# Reshaping a nanobody against a DUF2218 protein

The target is a DUF2218 domain-containing protein from Rhizobiaceae bacteria. The site is a largely helical surface, with exposed hydrophobic side chains flanked by charged ones.

Target sequence: MYKHIAEAFVAVAHAQRVTENICARVQDFCQSTVSVDPDRLLDFGDGRVIIRPVDEGLLVHVSAEHLVIFYGIRALLEGSLIKYLPRAEGAIEWLPADRAPFRAINRHVADDGAGKAKCP

Starting nanobody sequence: EVQLVESGGGQVETGGSLRLSCQASGSLSSILYTAWFRQRPGKEREFVATIVIKFGYATYGSSVKGRFTISRDNAKSTVYLQMNSLKPEDTAVYYCYALQRNSHSWGQGTQVTVSS

The two are predicted to dock like this:
Amino acid sequence: MYKHIAEAFVAVAHAQRVTENICARVQDFCQSTVSVDPDRLLDFGDGRVIIRPVDEGLLVHVSAEHLVIFYGIRALLEGSLIKYLPRAEGAIEWLPADRAPFRAINRHVADDGAGKAKCP
Amino acid sequence: EVQLVESGGGQVETGGSLRLSCQASGSLSSILYTAWFRQRPGKEREFVATIVIKFGYATYGSSVKGRFTISRDNAKSTVYLQMNSLKPEDTAVYYCYALQRNSHSWGQGTQVTVSS
């Protein structure tokens, strides 16, 4: 069971093409890769990446059994993605997550700025 | 399996600098990424820095960002950790790590002691 889990949203144009390019750039590090529409799953053995292209970018889920694998996979993804990001602000913001992919990140990304609604 | 030999540890005063080296027993091109971790007294091993060899991309733990720099020299098959503005809290055993496609390697560790 993977102990270390984080998610990110990465704003990029042409998310599906970018996903294919990333998978090609990192596949040598993977034990296997699988498409489960709309997701791409990258299996590293002791870690896993799930990439979901959406209209405005990529949702990325990283999980790993060991801390060294977790930070290594995150750095690998960041390095493969950096050329698609705005130059000065290319850092990917990783958020803590749970085992259910994209539940935590969707709440964080969709939130605010949008609107705190409300009140009585 | 690659063997890793750390060097460059030692004792230094607060505010000082040290440069750690991690020499790999083969070309760095066979290594996917390397990392430095440290174990402070009474603490678990924690992430310090990593560099992805293929991309030259480096990331840092928040407690060292801005003070430490990881780099590599492919010709010497060596990864470096430049540690500046050292604090007593940086006192730890520092370990080099490397991932190859199907194997992991850790170095034996090198002690860094920062005195006040």

Numbering is sequential along each chain, with no antibody scheme applied. The structures are predicted, and every binding outcome is computed from them rather than measured.

At the start, the nanobody's CDR1 and CDR2 loops cover target Phe29 and the helical stretch from Gly72 to Ile82, while framework and CDR3 residues meet target Leu67, Val68 and Tyr71. Each trial makes substitutions in the parent, the best nanobody so far, and is compared with it.

## Trial 1: Thr50Ile + Tyr57Gly

After Thr50Ile + Tyr57Gly, is the nanobody predicted to bind more or less avidly? Less avidly, it seems, so the parent stays.

In CDR2, Ile50 rests on target Tyr71 and Gly72, where threonine made only light contact. Gly57, however, gives up the tyrosine's hydrogen bond to target Glu78 and its packing from Ala75 to Ile82. That loss may outweigh the gain, though the two substitutions are not separated.

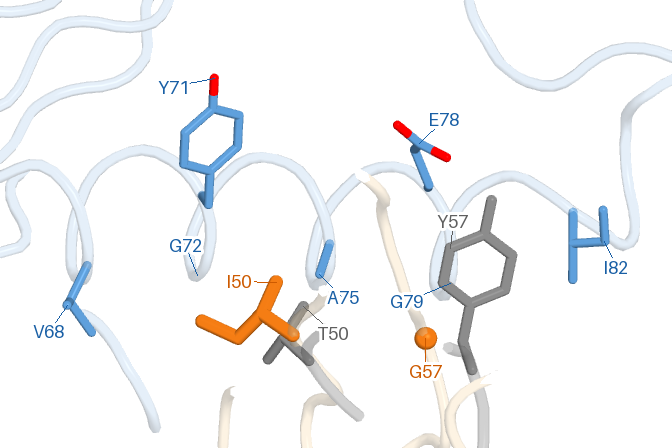
Thr50Ile + Tyr57Gly near target Tyr71, Ala75 and Glu78, with old side chains gray, new ones orange and target residues blue. Dashes in these pictures mark polar contacts in a single prediction; some don't hold up in repeat predictions, and the text doesn't count them.

## Trial 2: Val52Lys

What is the predicted consequence of Val52Lys for binding? Greatly reduced binding, and the variant is dropped.

CDR2's Val52 sits against target Ala75 and Leu76. With lysine, no reliable complex emerges. A long, charged side chain probably fits poorly on this nonpolar patch.

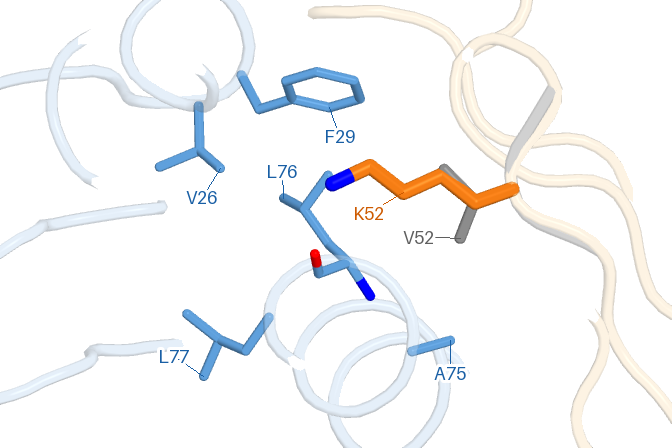
Val52Lys overlaid on the parent's pose, near target Phe29, Ala75 and Leu76.

## Trial 3: Tyr33Arg

Could Tyr33Arg cost the nanobody some of its grip? Yes, the modelled grip loosens sharply, and the parent stands.

Tyr33 in CDR1 lies over target Gly72 and hydrogen-bonds to the backbone of target Val68. Glycine leaves a helix surface open for a flat ring, which a flexible, charged arginine may replace poorly. The variant's placement is uncertain.

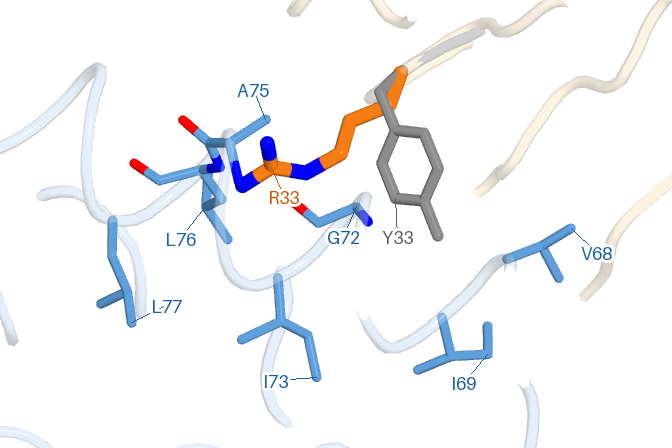
Tyr33Arg overlaid on the parent's pose, near target Val68, Ile69 and Gly72.

## Trial 4: Lys54Ala + Phe55Asp + Tyr57Arg + Thr59Ser

What's the verdict on Lys54Ala + Phe55Asp + Tyr57Arg + Thr59Ser? Very unfavourable, with much weaker predicted binding, so none is kept.

In the parent's CDR2, Lys54 hydrogen-bonds to the backbone of target Arg25, Phe55 covers target Arg25, Leu76, Gly79 and Ser80, and Thr59 only grazes the surface. The variant finds no dependable pose. Trading the rings at 55 and 57 for charges is a plausible cause, but no single substitution can be blamed.

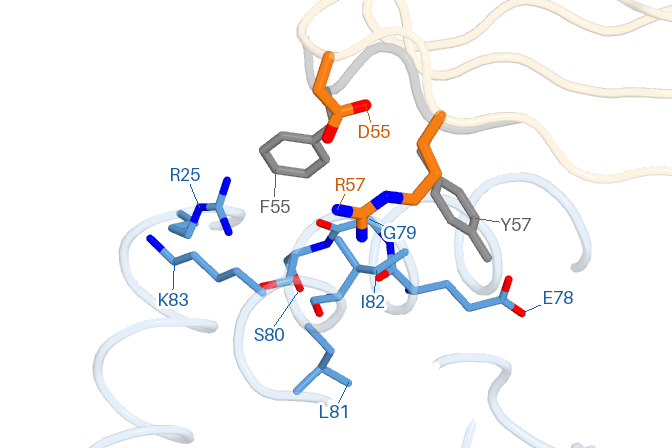
Phe55Asp and Tyr57Arg overlaid on the parent's pose, near target Arg25, Glu78 and Gly79.

## Trial 5: Tyr57Leu

Does Tyr57Leu enhance predicted binding? No, it reduces it severely, and tyrosine stays.

Leucine is hydrophobic, but it has neither a flat face to lay over target Gly79 nor a hydroxyl for target Glu78. The complex can no longer be modelled with confidence, suggesting that hydrophobicity alone is not enough here.

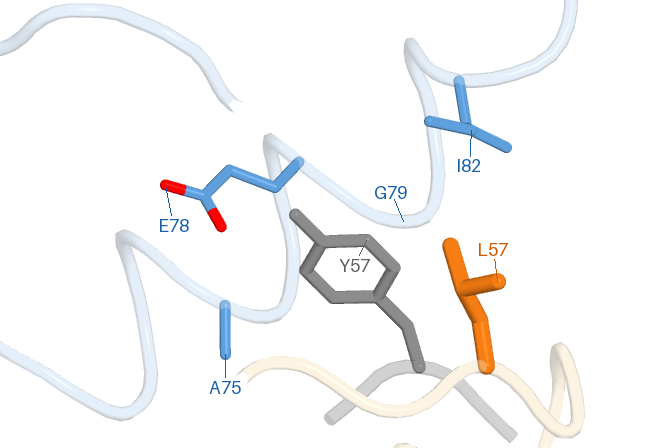
Tyr57Leu near target Ala75, Glu78, Gly79 and Ile82.

## Trial 6: Leu32Tyr

Is Leu32Tyr likely to gain or lose affinity? It is predicted to lose affinity and is set aside.

Leu32 in CDR1 leans on target Phe29. Tyrosine keeps that contact, reaches target Asp28 and hydrogen-bonds to its backbone. The interface looks richer, so the contacts do not explain the decline.

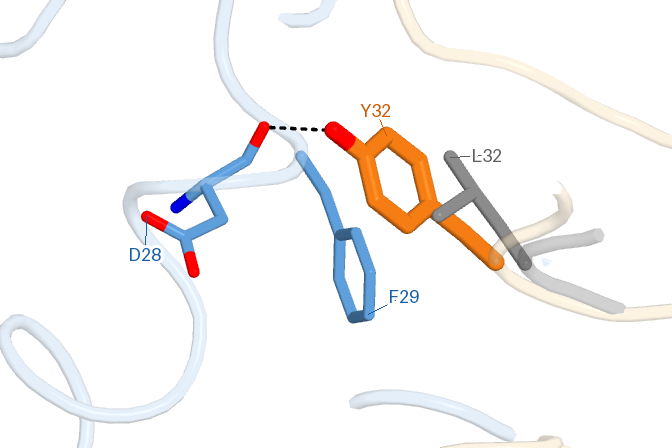
Leu32Tyr near target Asp28 and Phe29.

## Trial 7: Tyr57Ser

With Tyr57Ser, should we expect more or less avid binding? Less avid, by the prediction, so the parent is unchanged.

Serine keeps a hydroxyl but is short. It merely brushes target Gly79, losing the bond to Glu78 and the packing on Ala75 and Ile82. Tyrosine's reach seems to matter, although the contacts do not say why serine does less harm than leucine.

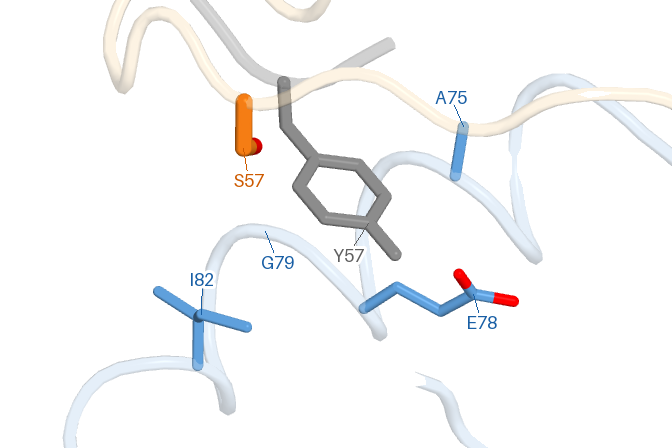
Tyr57Ser near target Ala75, Glu78, Gly79 and Ile82.

## Trial 8: Leu32Asp

What does Leu32Asp do to predicted binding? It enhances it, and this variant becomes the parent.

Asp32 touches target Phe29 just as leucine did, and the differences lie elsewhere. The nanobody's Tyr33 and Val52 now also meet Phe29, and its Thr50 settles on target Tyr71. Meanwhile its Lys54 loses the backbone bond to target Arg25, and Phe55 leaves target Gly79 and Ser80. Since bulky tyrosine did worse here, a short polar residue may let the loops seat better.

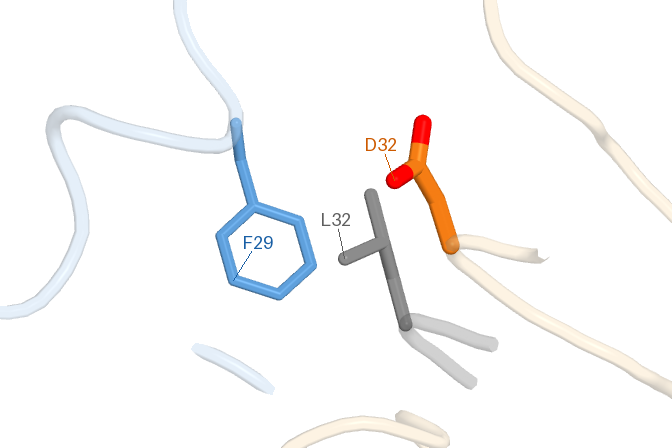
Leu32Asp beside target Phe29.

## Trial 9: Tyr57Ile

Could Tyr57Ile loosen the nanobody's hold? Yes, the predicted hold is far weaker, and the substitution is discarded.

In this parent, Tyr57 hydrogen-bonds to target Arg25 and lies on Leu76, Gly79 and Ser80. Isoleucine cannot make that bond and yields no trustworthy pose. As with leucine, a branched aliphatic chain seems a poor stand-in for the ring.

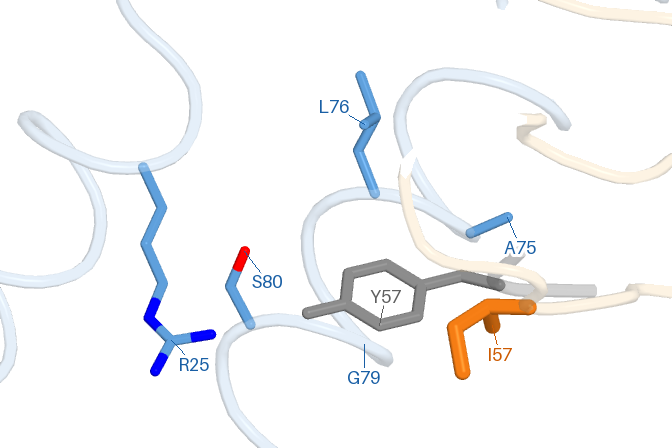
Tyr57Ile near target Arg25, Leu76, Gly79 and Ser80.

## Trial 10: Tyr33Glu + Lys54Ala

What's the verdict on Tyr33Glu + Lys54Ala? Strongly unfavourable for modelled binding, so neither is carried forward.

The parent's Tyr33 contacts target Phe29 and Gly72, and its Lys54 forms a salt bridge with target Asp28. The pair removes that positive charge and puts a negative one by a nonpolar surface. Either could account for the lack of a convincing complex, though arginine also fared badly at 33.

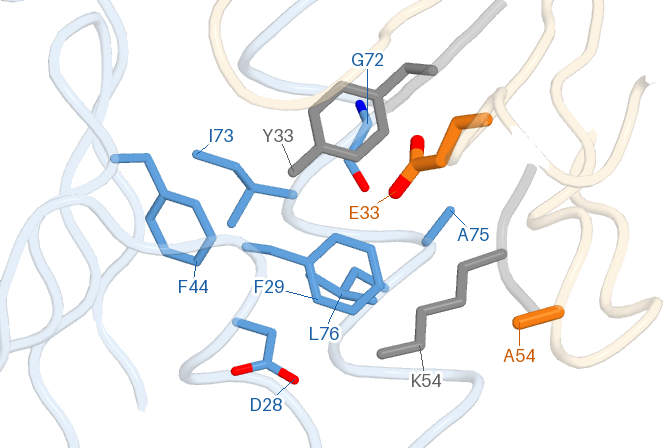
Tyr33Glu + Lys54Ala near target Asp28, Phe29 and Gly72.

## Trial 11: Phe55Trp

Is Phe55Trp predicted to enhance binding? Yes, and it joins Asp32 in the new parent.

Tryptophan keeps phenylalanine's contacts with target Arg25, Phe29 and Leu76 and extends to Gly79 and Ser80. The larger ring probably bridges these helices more fully. The nanobody's Tyr57 also regains its hydrogen bond to target Glu78, while its Tyr33 and Val52 slip off target Phe29.

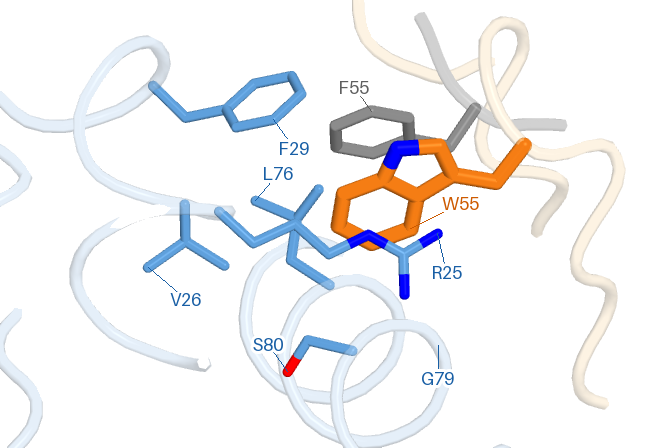
Phe55Trp near target Arg25, Phe29, Leu76, Gly79 and Ser80.

## Trial 12: Tyr33Met + Trp55Val + Thr59Asn + His104Tyr

Is Tyr33Met + Trp55Val + Thr59Asn + His104Tyr likely to gain or lose affinity? A large loss is predicted, and the parent remains.

The rings at 33 and 55 both go, and valine is too small to span the surface tryptophan covered. Also replaced are Thr59, here hydrogen-bonded to target Glu78, and CDR3's His104, which touches target Ile69. No firm pose results. Lost aromatic packing is a reasonable suspect, but the effects cannot be separated.

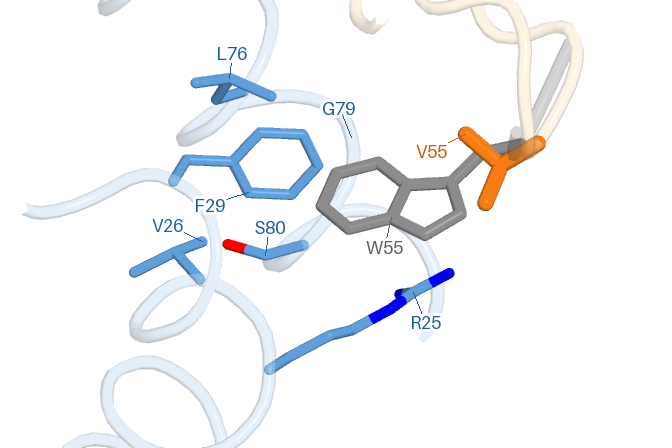
Trp55Val overlaid on the parent's pose, near target Arg25, Phe29 and Leu76.

## Trial 13: Tyr33Trp + Tyr97Leu

After Tyr33Trp + Tyr97Leu, does the modelled nanobody bind more or less avidly? More avidly, it seems, and both pass into the parent.

Where Tyr33 rested only on target Gly72, Trp33 also reaches Phe29, Ile69 and Leu76 and hydrogen-bonds to the backbone of Val68. In CDR3, Leu97 keeps tyrosine's contact with target Val68, though framework Trp106 loses its own. The Tyr57 bond to target Glu78 also disappears. The broader ring at 33 is an appealing explanation, but it is not tested alone.

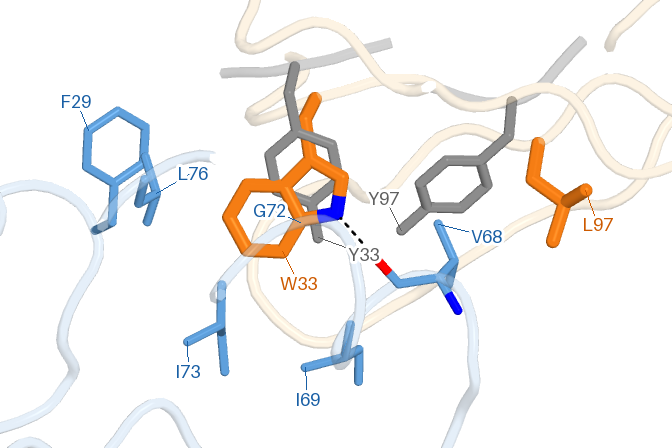
Tyr33Trp + Tyr97Leu near target Phe29, Val68, Ile69, Gly72 and Leu76.

## Trial 14: Thr59His

What does the prediction make of Thr59His? Reduced binding, so threonine stays.

Thr59 in CDR2 touches target Ala75. Histidine retains this and adds packing and a hydrogen bond with target Glu78, to which the nanobody's Tyr57 also bonds again. These apparent gains leave the poorer result unexplained.

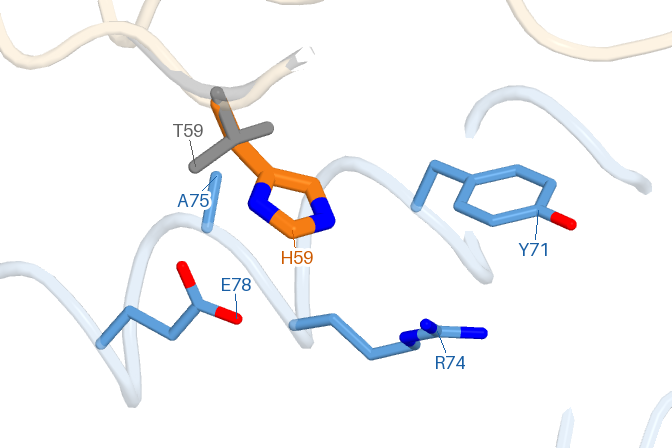
Thr59His near target Ala75 and Glu78.

## Trial 15: Arg101Lys

Could Arg101Lys cost the nanobody any grip? No, the predicted grip stays about as before, and the parent is retained.

By now Arg101 in CDR3 has no consistent contact with the target, and lysine only skims target Asp28. Exchanging similar charges at the rim of the interface probably changes little.

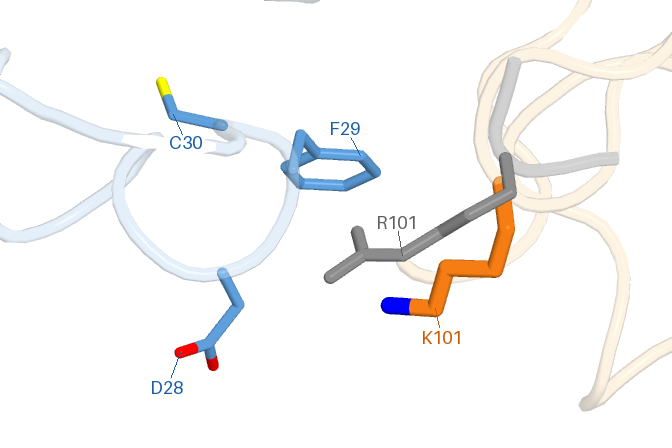
Arg101Lys near target Asp28, Phe29 and Cys30.

## Trial 16: Leu97Tyr + Leu99Lys + Arg101Lys + His104Gly

What's the verdict on Leu97Tyr + Leu99Lys + Arg101Lys + His104Gly? Favourable: predicted binding improves, and the whole CDR3 set is kept.

Restored Tyr97 covers target Val68 and now Ile69. Lys99 preserves leucine's packing on target Ile69 while forming a salt bridge with target Asp46, a natural role for a long chain with a charged tip. Lys101 hydrogen-bonds to the backbone of target Cys30, and Gly104 gives up histidine's contacts with target His66 and Val68. The nanobody's Trp33 loses target Phe29 and its backbone bond, but Tyr57 bonds to target Glu78 again.

Arg101Lys alone was neutral, so the gain presumably needs one or more of the other substitutions.

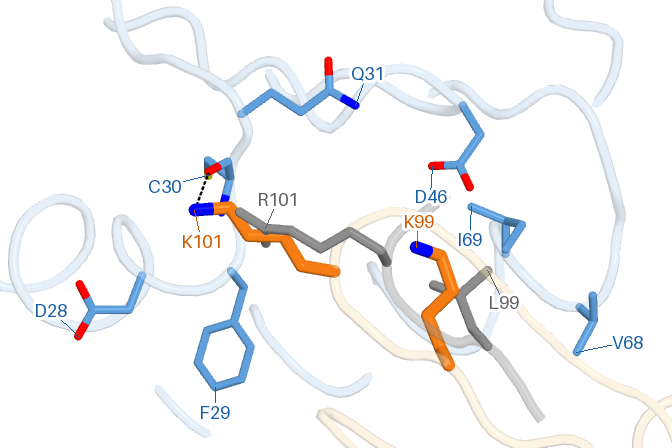
Leu99Lys and Arg101Lys near target Cys30, Asp46 and Ile69.

## The resulting design

The variant from trial 16 is the best overall, with a confidently modelled interface and far better predicted binding than the start. It carries Leu32Asp + Tyr33Trp + Phe55Trp + Leu99Lys + Arg101Lys + His104Gly.

Final sequence: EVQLVESGGGQVETGGSLRLSCQASGSLSSIDWTAWFRQRPGKEREFVATIVIKWGYATYGSSVKGRFTISRDNAKSTVYLQMNSLKPEDTAVYYCYAKQKNSGSWGQGTQVTVSS

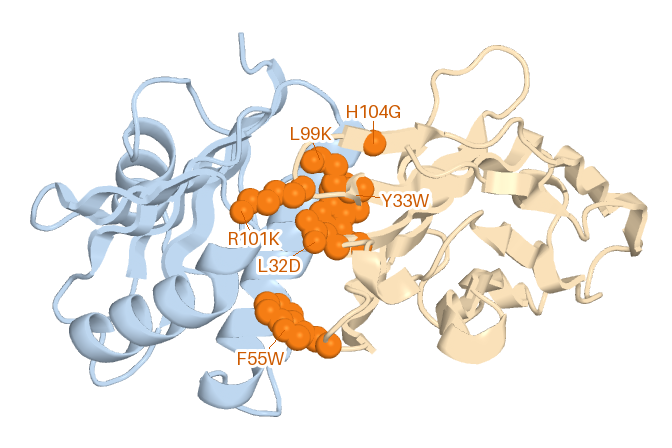
The final complex, with the target pale blue, the nanobody pale orange and side chains that differ from the start as orange spheres.

## What this target wants from a binder

The predictions favor broad aromatic rings on the target's helices. The nanobody's Trp33 covers target Val68, Ile69, Gly72 and Leu76, its Trp55 spans target Arg25, Phe29, Leu76, Gly79 and Ser80, and its Tyr57 lies on target Gly79 and Ile82 while bonding to Glu78. Small Val52 fits against target Ala75 and Leu76. The nanobody's Phe37, Phe47, Tyr97 and Trp106 cover the region around target Val68 and Tyr71, though none is varied alone.

At the edges, the predictions favor a short aspartate at nanobody position 32 and, as part of a combined change, lysines at 99 and 101 facing target Asp46 and the Cys30 backbone. They disfavor charge at 33 or 52, every replacement tried for Tyr57, and combinations that remove the ring at 55. Tyrosine at 32 and histidine at 59 are also best avoided, since both add hydrogen bonds yet weaken predicted binding.